# Fitting a nanobody to a PD(D/E)XK endonuclease domain protein

The starting design was a 122-residue nanobody set against a PD(D/E)XK endonuclease domain-containing protein from Pseudomonadota. Nothing was measured at the bench: every structure and outcome here is a computed prediction.

Target sequence: MKFVGKYGEYRVLACLLEQDIEAYPAIKTNQTDFDLTAILASGKVVRIQVKATELNNKSTNNAIDRIDKQYDFLVVVIVGENKAARFFVMTKAEALAAKGNNKQLGTTQQRKKEFQVKDALLPYENKWEKISNA

Starting nanobody: EVQLVESGGGVVQPGGSLRLSCAASGFTIGDSIMYWYRQAAGIERELIASILRNGVLYYADSVKGRFTISRDNSENTMYLQMNSLRAEDTGLYYCVKENDPDSDDDDVGKVWGQGTLVTVSS

Modelled complex:
């Protein structure tokens, strides 16, 4: 997929709206640290970074760089071969914990020539309430 | 050298309980992402529970509510408490340490114990 990053951003925006979370694309004139802004029922504004990759993308070692940017939540989007997307919702602290001592946050793995989502991400699948309850 | 030694497997009747242990050496267990996998005969290895370094837990739907993962950092040991055991829980249970999440091969990216056998039979 040529535009997987932008595709992931709009898929996450749609998921937020489906959860009745008011959200918009971020203004990126002077910053590149987050992609979406959500406005919670409390009035609190949260910043959401989106990182999207294809399940079988070998060219990036299936890992995410630069997760220490200025945002409140990271959403990892994994796009399968059938265009089915999976979403993993983490606070910045949780993303750093899942990365551990490694250089990058791993996203996918290969087992017997089949790609799958890394086990470290599974606790965070579809945890949209982390955002609405922030 | 990183080593993982499972124990506590055995034969148990349906509805029974077992507690598996994983003694770790060569690293501090609380500094790593740790997993329990199981493998029944003729089936792919299944991730059944995880404990992340921040204490966040994951359970597969097949074991949720019946199994509890925990760790004791003073003993450098991870546990799996298995309650309400069923015949389909029979299999070889592995303690696993996450090593390199950038690897796209499970065998390279993880350290596996030798496994402990759990048999649930009437």
């Amino acid at each position: 997929m040529k535009f997987v990053g932008k595709y992931g951003e709009y898929r996450v925006l749609a998921c937020l709206l489906e959860q009745d979370i008011e959200a918009y694309p971020a203004i990126k004139t002077n910053q590149t640290d987050f992609d979406l802004t959500a406005i919670l029922a409390s009035g609190k504004v949260v910043r959401i970074q989106v990182k999207a990759t294809e399940l079988n993308n070998k060219s990036t070692n299936n890992a995410i760089d630069r997760i220490d940017k200025q945002y409140d939540f990271l959403v990892v989007v994994i796009v399968g071969e059938n265009k089915a997307a999976r979403f993993f919702v983490m606070t910045k602290a949780e993303a750093l914990a899942a990365k551990g001592n490694n250089k990058q946050l791993g996203t996918t793995q290969q087992r017997k020539k089949e790609f799958q989502v890394k086990d470290a991400l599974l606790p965070y699948e579809n945890k949209w309430e982390k955002i609405s309850n922030a | 050298e990183v080593q993982l030694v499972e124990s506590g497997g055995g034969v148990v009747q349906p509805g029974g309980s077992l507690r598996l242990s994983c003694a770790a050496s060569g690293f501090t267990i609380g500094d790593s992402i740790m997993y329990w996998y199981r493998q029944a005969a003729g089936i792919e290895r299944e991730l059944i529970a995880s404990i992340l370094r921040n204490g966040v837990l994951y359970y597969a739907d097949s074991v949720k509510g019946r199994f509890t993962i925990s760790r004791d950092n003073s003993e450098n040991t991870m546990y799996l408490q298995m309650n309400s055991l069923r015949a389909e829980d029979t299999g070889l249970y592995y303690c696993v340490k996450e090593n390199d999440p950038d690897s796209d091969d499970d065998d390279v990216g993880k350290v596996w114990g030798q496994g402990t056998l759990v048999t649930v039979s009437s």

Residues are numbered sequentially along each chain, not by an antibody scheme. The nanobody's CDR2 residues L52, V56 and Y58 covered a hydrophobic, helical patch formed by target L122, P123 and Y124. Nearby, the binder surrounded target D119 with packing from Y35 and L47, a hydrogen bond from Y37 and a salt bridge from K110.

In CDR3, D104 and D106 made backbone-to-backbone hydrogen bonds with Q110 on a target strand. Salt bridges joined binder D106 to target R111, and framework E44 to target K112.

Each candidate was made from, and compared with, the best design so far, called the parent.

## 1. I33F, L57T, P101Y and G109N

It would seem that I33F, L57T, P101Y and G109N together left predicted affinity much higher. In CDR1, F33 settled against target A98 and A120, which isoleucine had only grazed, plausibly because small alanines leave room for a ring. In CDR2, T57 stayed at the fringe of target P123. In CDR3, Y101 gave up proline's packing on target N102 and backbone hydrogen bond to K118, while binder N109 came just within reach of that lysine.

CDR2 also gained contacts, including a hydrogen bond from N54 to target Y124. No single mutation can take the credit, and all four were carried forward.

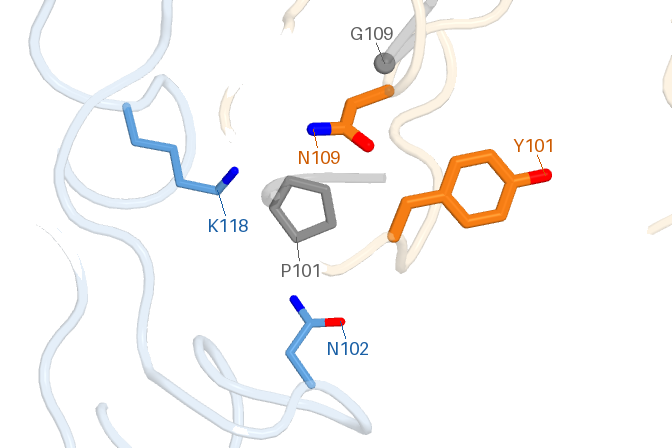
P101Y and G109N near target N102 and K118, with the old binder laid onto the new pose, old side chains in gray, new ones in orange and target residues in blue. Throughout, dashed lines are the polar contacts of just the one model drawn; a bond that most other predictions lack is treated as absent in the text.

## 2. Y58R and D100N

Y58R with D100N was a large loss for predicted binding. Binder Y58 had rested on target L122 and P123, a nonpolar surface that probably suits a ring better than a charge, while CDR3's D100 had only skimmed target N101 and N102. The candidate could not be placed reliably, and the parent stayed.

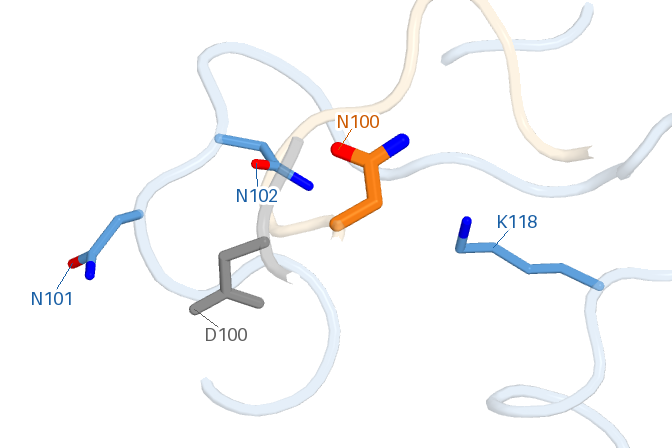
D100N near target N101, N102 and K118, with the variant laid onto the parent's pose.

## 3. Y58T and S103G

Compared with the parent, Y58T and S103G were predicted to reduce affinity sharply. No dependable complex emerged. Threonine may be too short to cover target L122 and P123 as tyrosine had, whereas CDR3's S103 had only a glancing contact with target K118 to lose.

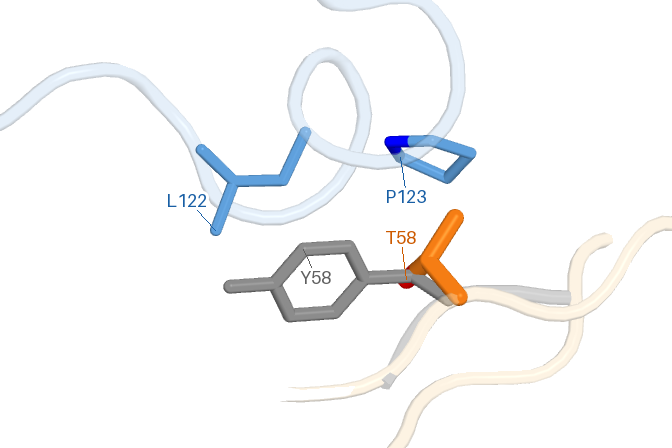
Y58T beside target L122 and P123, overlaid on the parent's pose.

## 4. F33S, N54G, D100T and D102G

F33S, N54G, D100T and D102G appeared to leave modelled affinity far lower. They removed the ring on target A98 and A120, the hydrogen-bonding partner of target Y124 and the side chain resting on target N102. Losing so much surface could explain the result, though the new arrangement was uncertain.

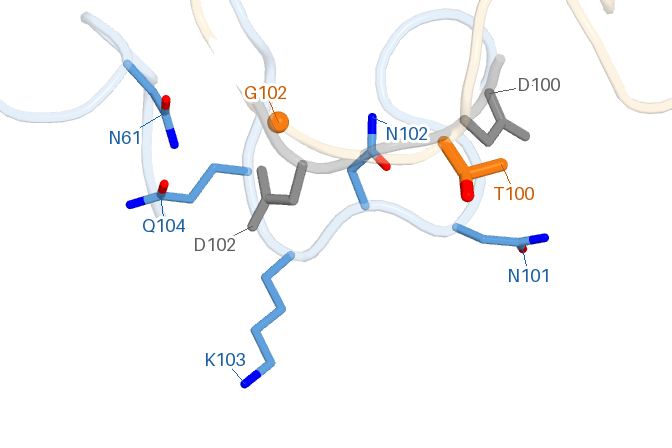
D100T and D102G near target N101, N102, K103 and Q104.

## 5. V56I and Y101D

V56I plus Y101D was a heavy loss for computed binding. Binder I56 kept valine's contacts with target P123 and Y124 and added E94, but binder L52 lost its packing on target A120. D101 in CDR3 brushed target N102 as tyrosine had. These small shifts do not explain so large a drop.

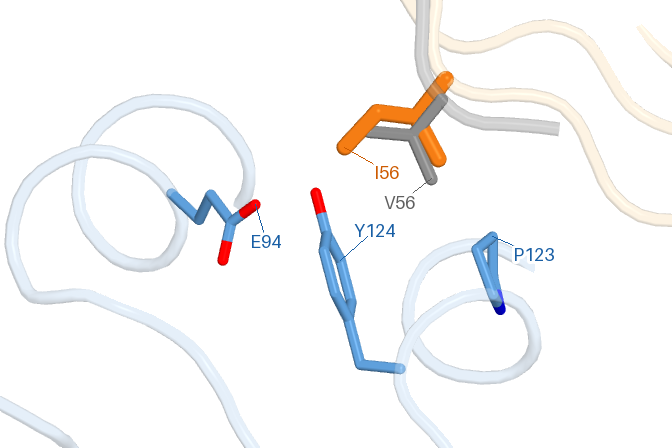
V56I beside target E94, P123 and Y124.

## 6. L52I and V56Y

L52I and V56Y were predicted to reduce affinity relative to the parent. Binder I52 no longer reached target A120, and Y56 traded target P123 for packing and a hydrogen bond with K130. Binder N54 switched its hydrogen bond from target Y124 to E94, and binder E98 lost a salt bridge to target K118. The new contacts apparently did not repay the old ones.

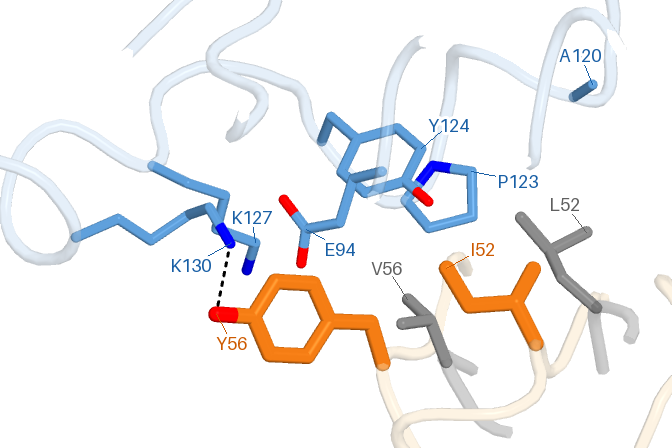
V56Y and L52I among target A120, P123, Y124 and K130.

## 7. Y58M and D104N

It would seem that Y58M and D104N left expected affinity much lower. The complex was too uncertain to read. Methionine is hydrophobic but lacks a flat face to lay on target P123. Binder D104 had held target Q110 through its backbone, which asparagine could in principle do too.

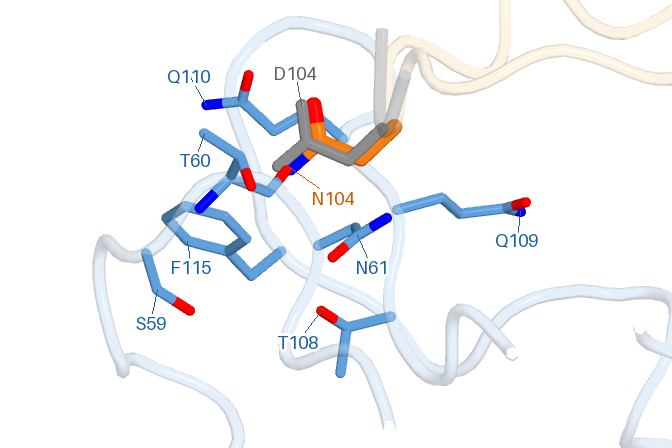
D104N near target N61, T108, Q109 and Q110.

## 8. T57P, D100T, Y101D and K110V

T57P, D100T, Y101D and K110V amounted to a large predicted loss for binding. The first three positions had made only faint contact, but binder K110 had formed a salt bridge with target D119, which valine cannot do. Proline may also have strained CDR2, although there was no trustworthy structure to check.

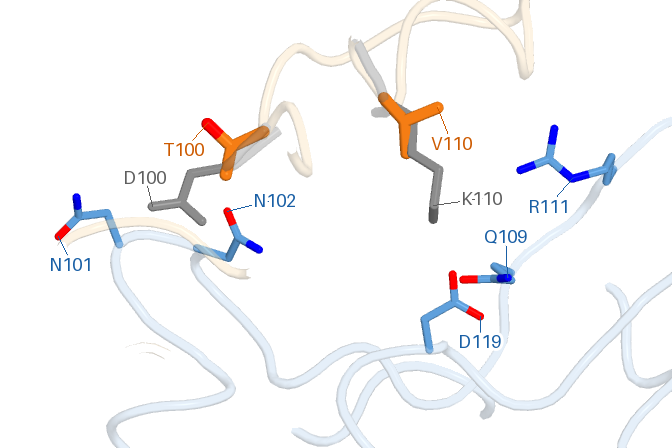
K110V and D100T near target N101, R111 and D119, overlaid on the parent's pose.

## 9. T57W, D100L, Y101N and D105H

Against the parent, T57W, D100L, Y101N and D105H were predicted to cut affinity steeply. No clear binding mode emerged. All four original residues had touched the target only lightly, around P123, N101, N102 and Q110, so their contacts offer no explanation.

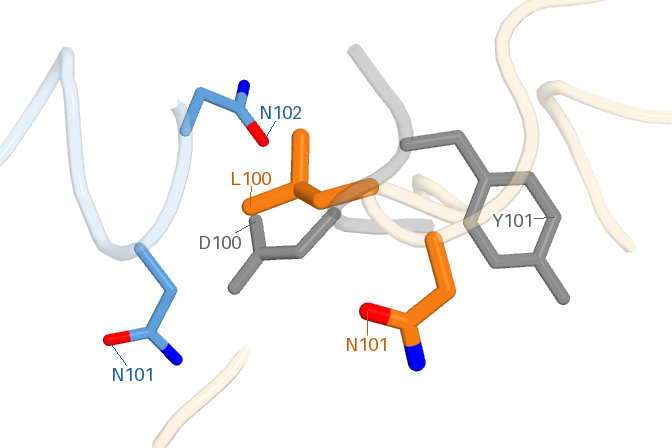
D100L and Y101N beside target N101 and N102, overlaid on the parent's pose.

## 10. F33W and T57W

F33W and T57W seemed to leave computed affinity far lower. Binder F33 had fitted against target A98 and A120, with T57 at the edge of target P123. Tryptophan may be too bulky at either site, but the candidate's placement was too doubtful to tell.

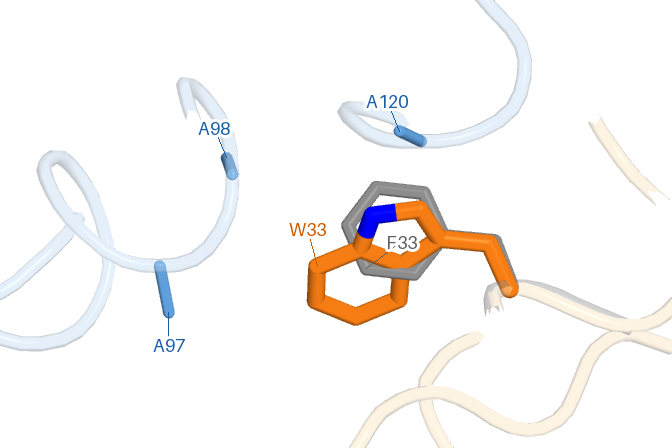
F33W near target A97, A98 and A120, overlaid on the parent's pose.

## 11. R53F, Y58W, D104E and N109D

R53F, Y58W, D104E and N109D were a major loss for modelled binding. Binder R53 and N109 had been peripheral, while Y58 had covered target L122 and P123, and binder D104 had bonded to target Q110. Enlarging those last two binder residues may have spoiled the fit, though no reliable complex was available to confirm it.

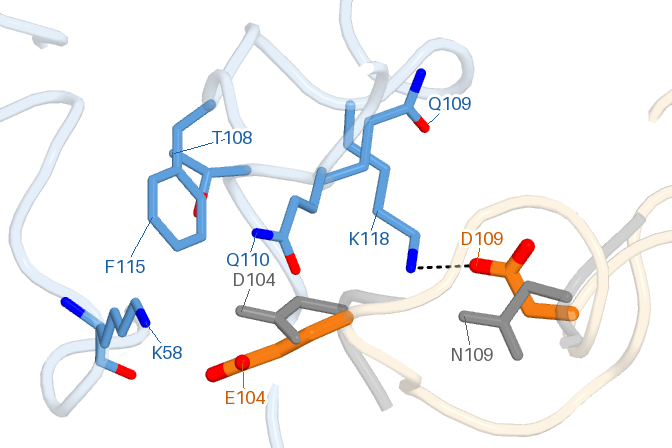
D104E and N109D near target Q109, Q110, F115 and K118.

## 12. L52M and Y58W

L52M and Y58W were predicted to bring affinity far below the parent's. The original CDR2 residues had together covered target A120, L122, P123 and Y124. Both replacements are hydrophobic, yet the candidate found no convincing position, suggesting that this patch is sensitive to shape.

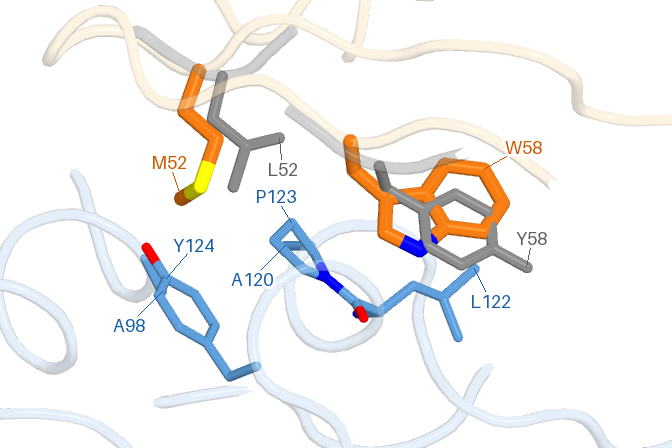
L52M and Y58W beside target A120, L122, P123 and Y124.

## 13. V56E and T57P

V56E and T57P appeared to leave predicted affinity much lower. Glutamate put a charge where valine had lain against target P123 and Y124, close to the target's acidic E94, and proline restricted the adjoining CDR2 backbone. Either could be responsible, and the new contacts were unresolved.

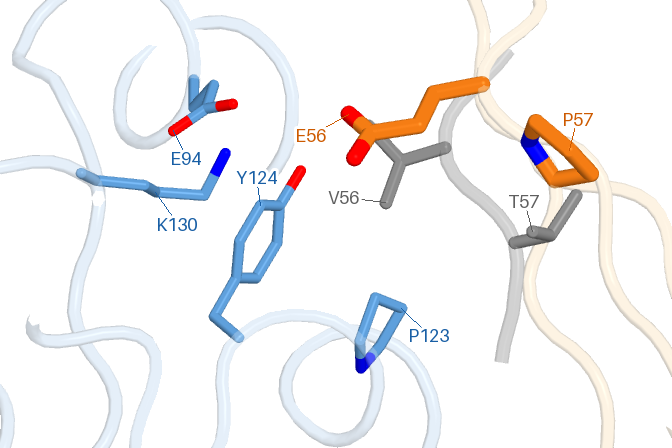
V56E and T57P near target E94, P123, Y124 and K130.

## 14. Y35K, Y101H, D102H and D106V

Y35K, Y101H, D102H and D106V were a severe loss for expected binding. Valine could not keep binder D106's salt bridge to target R111, and the side chains packed against target D119 and N102 changed too. Lysine might look like a natural partner for D119, but this combination gave no credible complex.

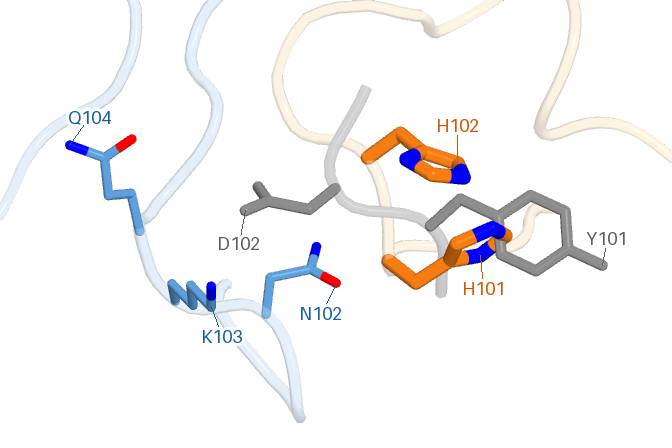
D102H and Y101H near target N102, K103 and Q104, overlaid on the parent's pose.

## 15. S103G and D104T

Compared with the parent, S103G and D104T were predicted to enhance affinity. Binder G103 dropped serine's faint contact with target K118, while T104 kept the backbone hydrogen bond to target Q110.

The new contacts appeared earlier in CDR3: D100 hydrogen-bonded to target N101, Y101 made a backbone hydrogen bond to target N102, and D102 packed against target K103. Binder W112 lost its contact with target R111. Glycine's flexibility or the removal of a charge may have let the loop settle closer. Both mutations passed into the new parent.

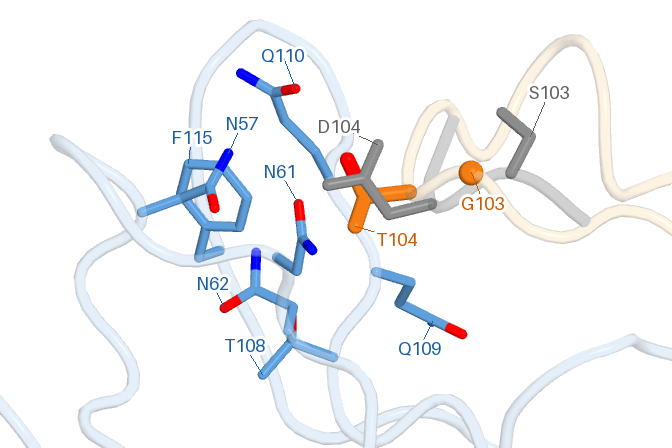
D104T and S103G near target N61, T108, Q109 and Q110.

## 16. Y58L, E98Q, D100H and T104S

It would seem that Y58L, E98Q, D100H and T104S left modelled affinity far lower. The binder lost its ring on target L122 and P123, the charge paired with target K118, and the aspartate bonded to target N101. With no dependable structure, these possible causes could not be separated.

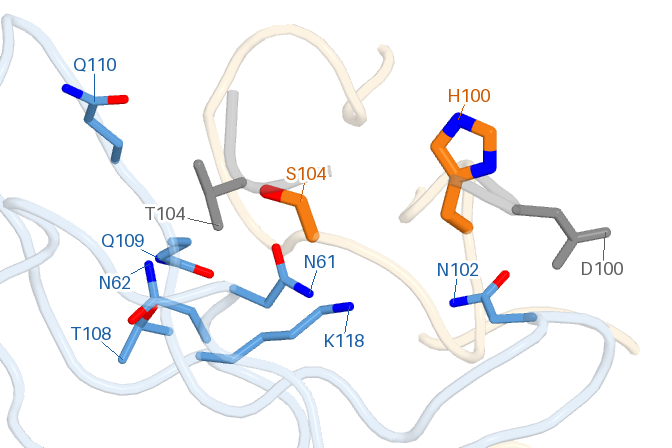
T104S and D100H near target N102, Q110 and K118, overlaid on the parent's pose.

## 17. T104D and K110Y

T104D with K110Y was a large computed loss for binding. Binder Y110 hydrogen-bonded to target D119 but lacked lysine's salt bridge there and its hydrogen bond to target Q109. Binder D104 left target Q110 and merely grazed N61, while binder D100 and D102 lost contacts with the target loop. Aspartate had held Q110 in earlier designs, so the shift may reflect the missing lysine or the neighboring G103.

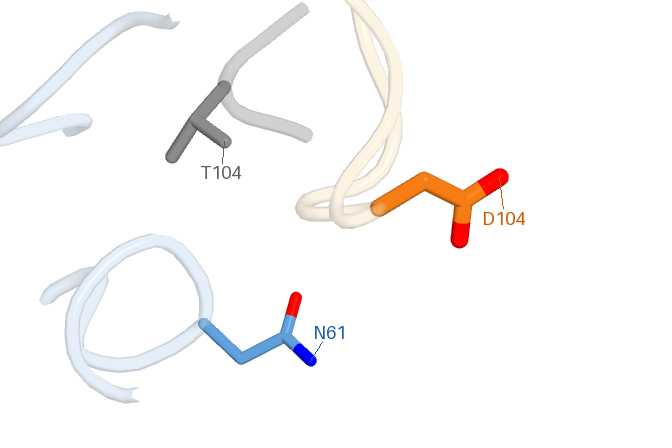
T104D near target N61, with the old binder laid onto the new pose.

## 18. V56Y and T104S

V56Y and T104S were predicted to reduce affinity greatly relative to the parent. The candidate's placement was unreliable. Tyrosine had lost valine's contact with target P123 in candidate 6 and may be too large here, while serine may support the backbone bond to target Q110 less well than branched threonine.

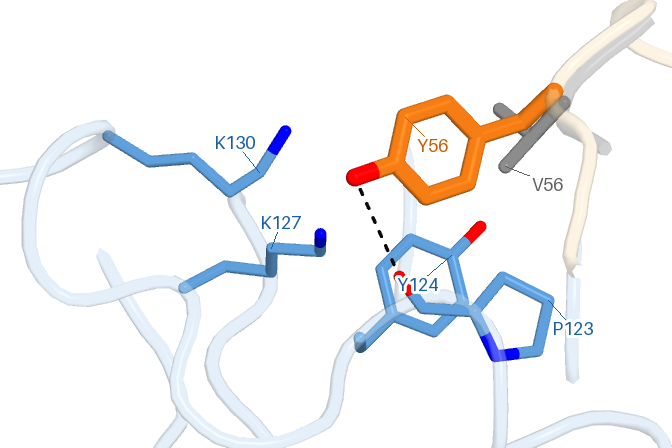
V56Y near target P123, Y124, K127 and K130.

## What this target wants from a binder

Candidate 15 was the best design, with predicted binding far better than the start's. It carried I33F, L57T, P101Y, S103G, D104T and G109N.

Final nanobody: EVQLVESGGGVVQPGGSLRLSCAASGFTIGDSFMYWYRQAAGIERELIASILRNGVTYYADSVKGRFTISRDNSENTMYLQMNSLRAEDTGLYYCVKENDYDGTDDDVNKVWGQGTLVTVSS

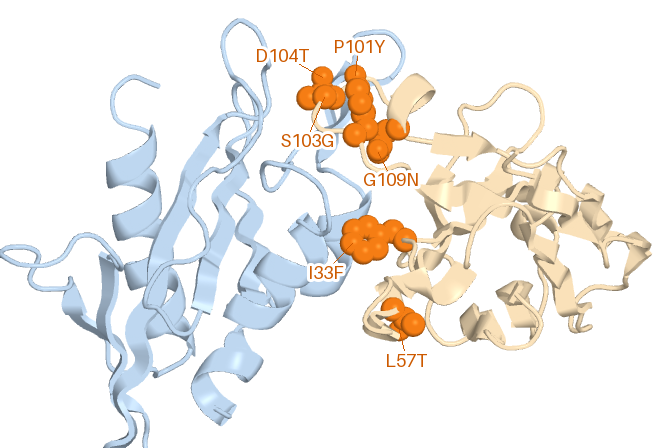
The whole final complex, with the target in pale blue, the binder in pale orange and side chains that differ from the start as orange spheres.

Against the target's helices, the predictions favored closely sized hydrophobic side chains: binder F33 over target A98 and A120, and binder L52, V56 and Y58 around target P123, with N54 hydrogen-bonding alongside. Every candidate that replaced Y58 fared far worse, though always with other mutations present.

They also favored keeping complementary charges, with binder K110 facing target D119, and binder E44, E98 and D106 facing target K112, K118 and R111 respectively. CDR3 did best with polar D100, Y101 and D102 along the target loop, followed by glycine and threonine, and with the backbone at 104 and 106 bonded to target Q110.

No mutation was tested alone, so these preferences are inferences. Within that limit, the predictions argued against resizing or charging the binder's hydrophobic patch, placing proline or tryptophan at 57, replacing D100, or removing the side chains that form its salt bridges.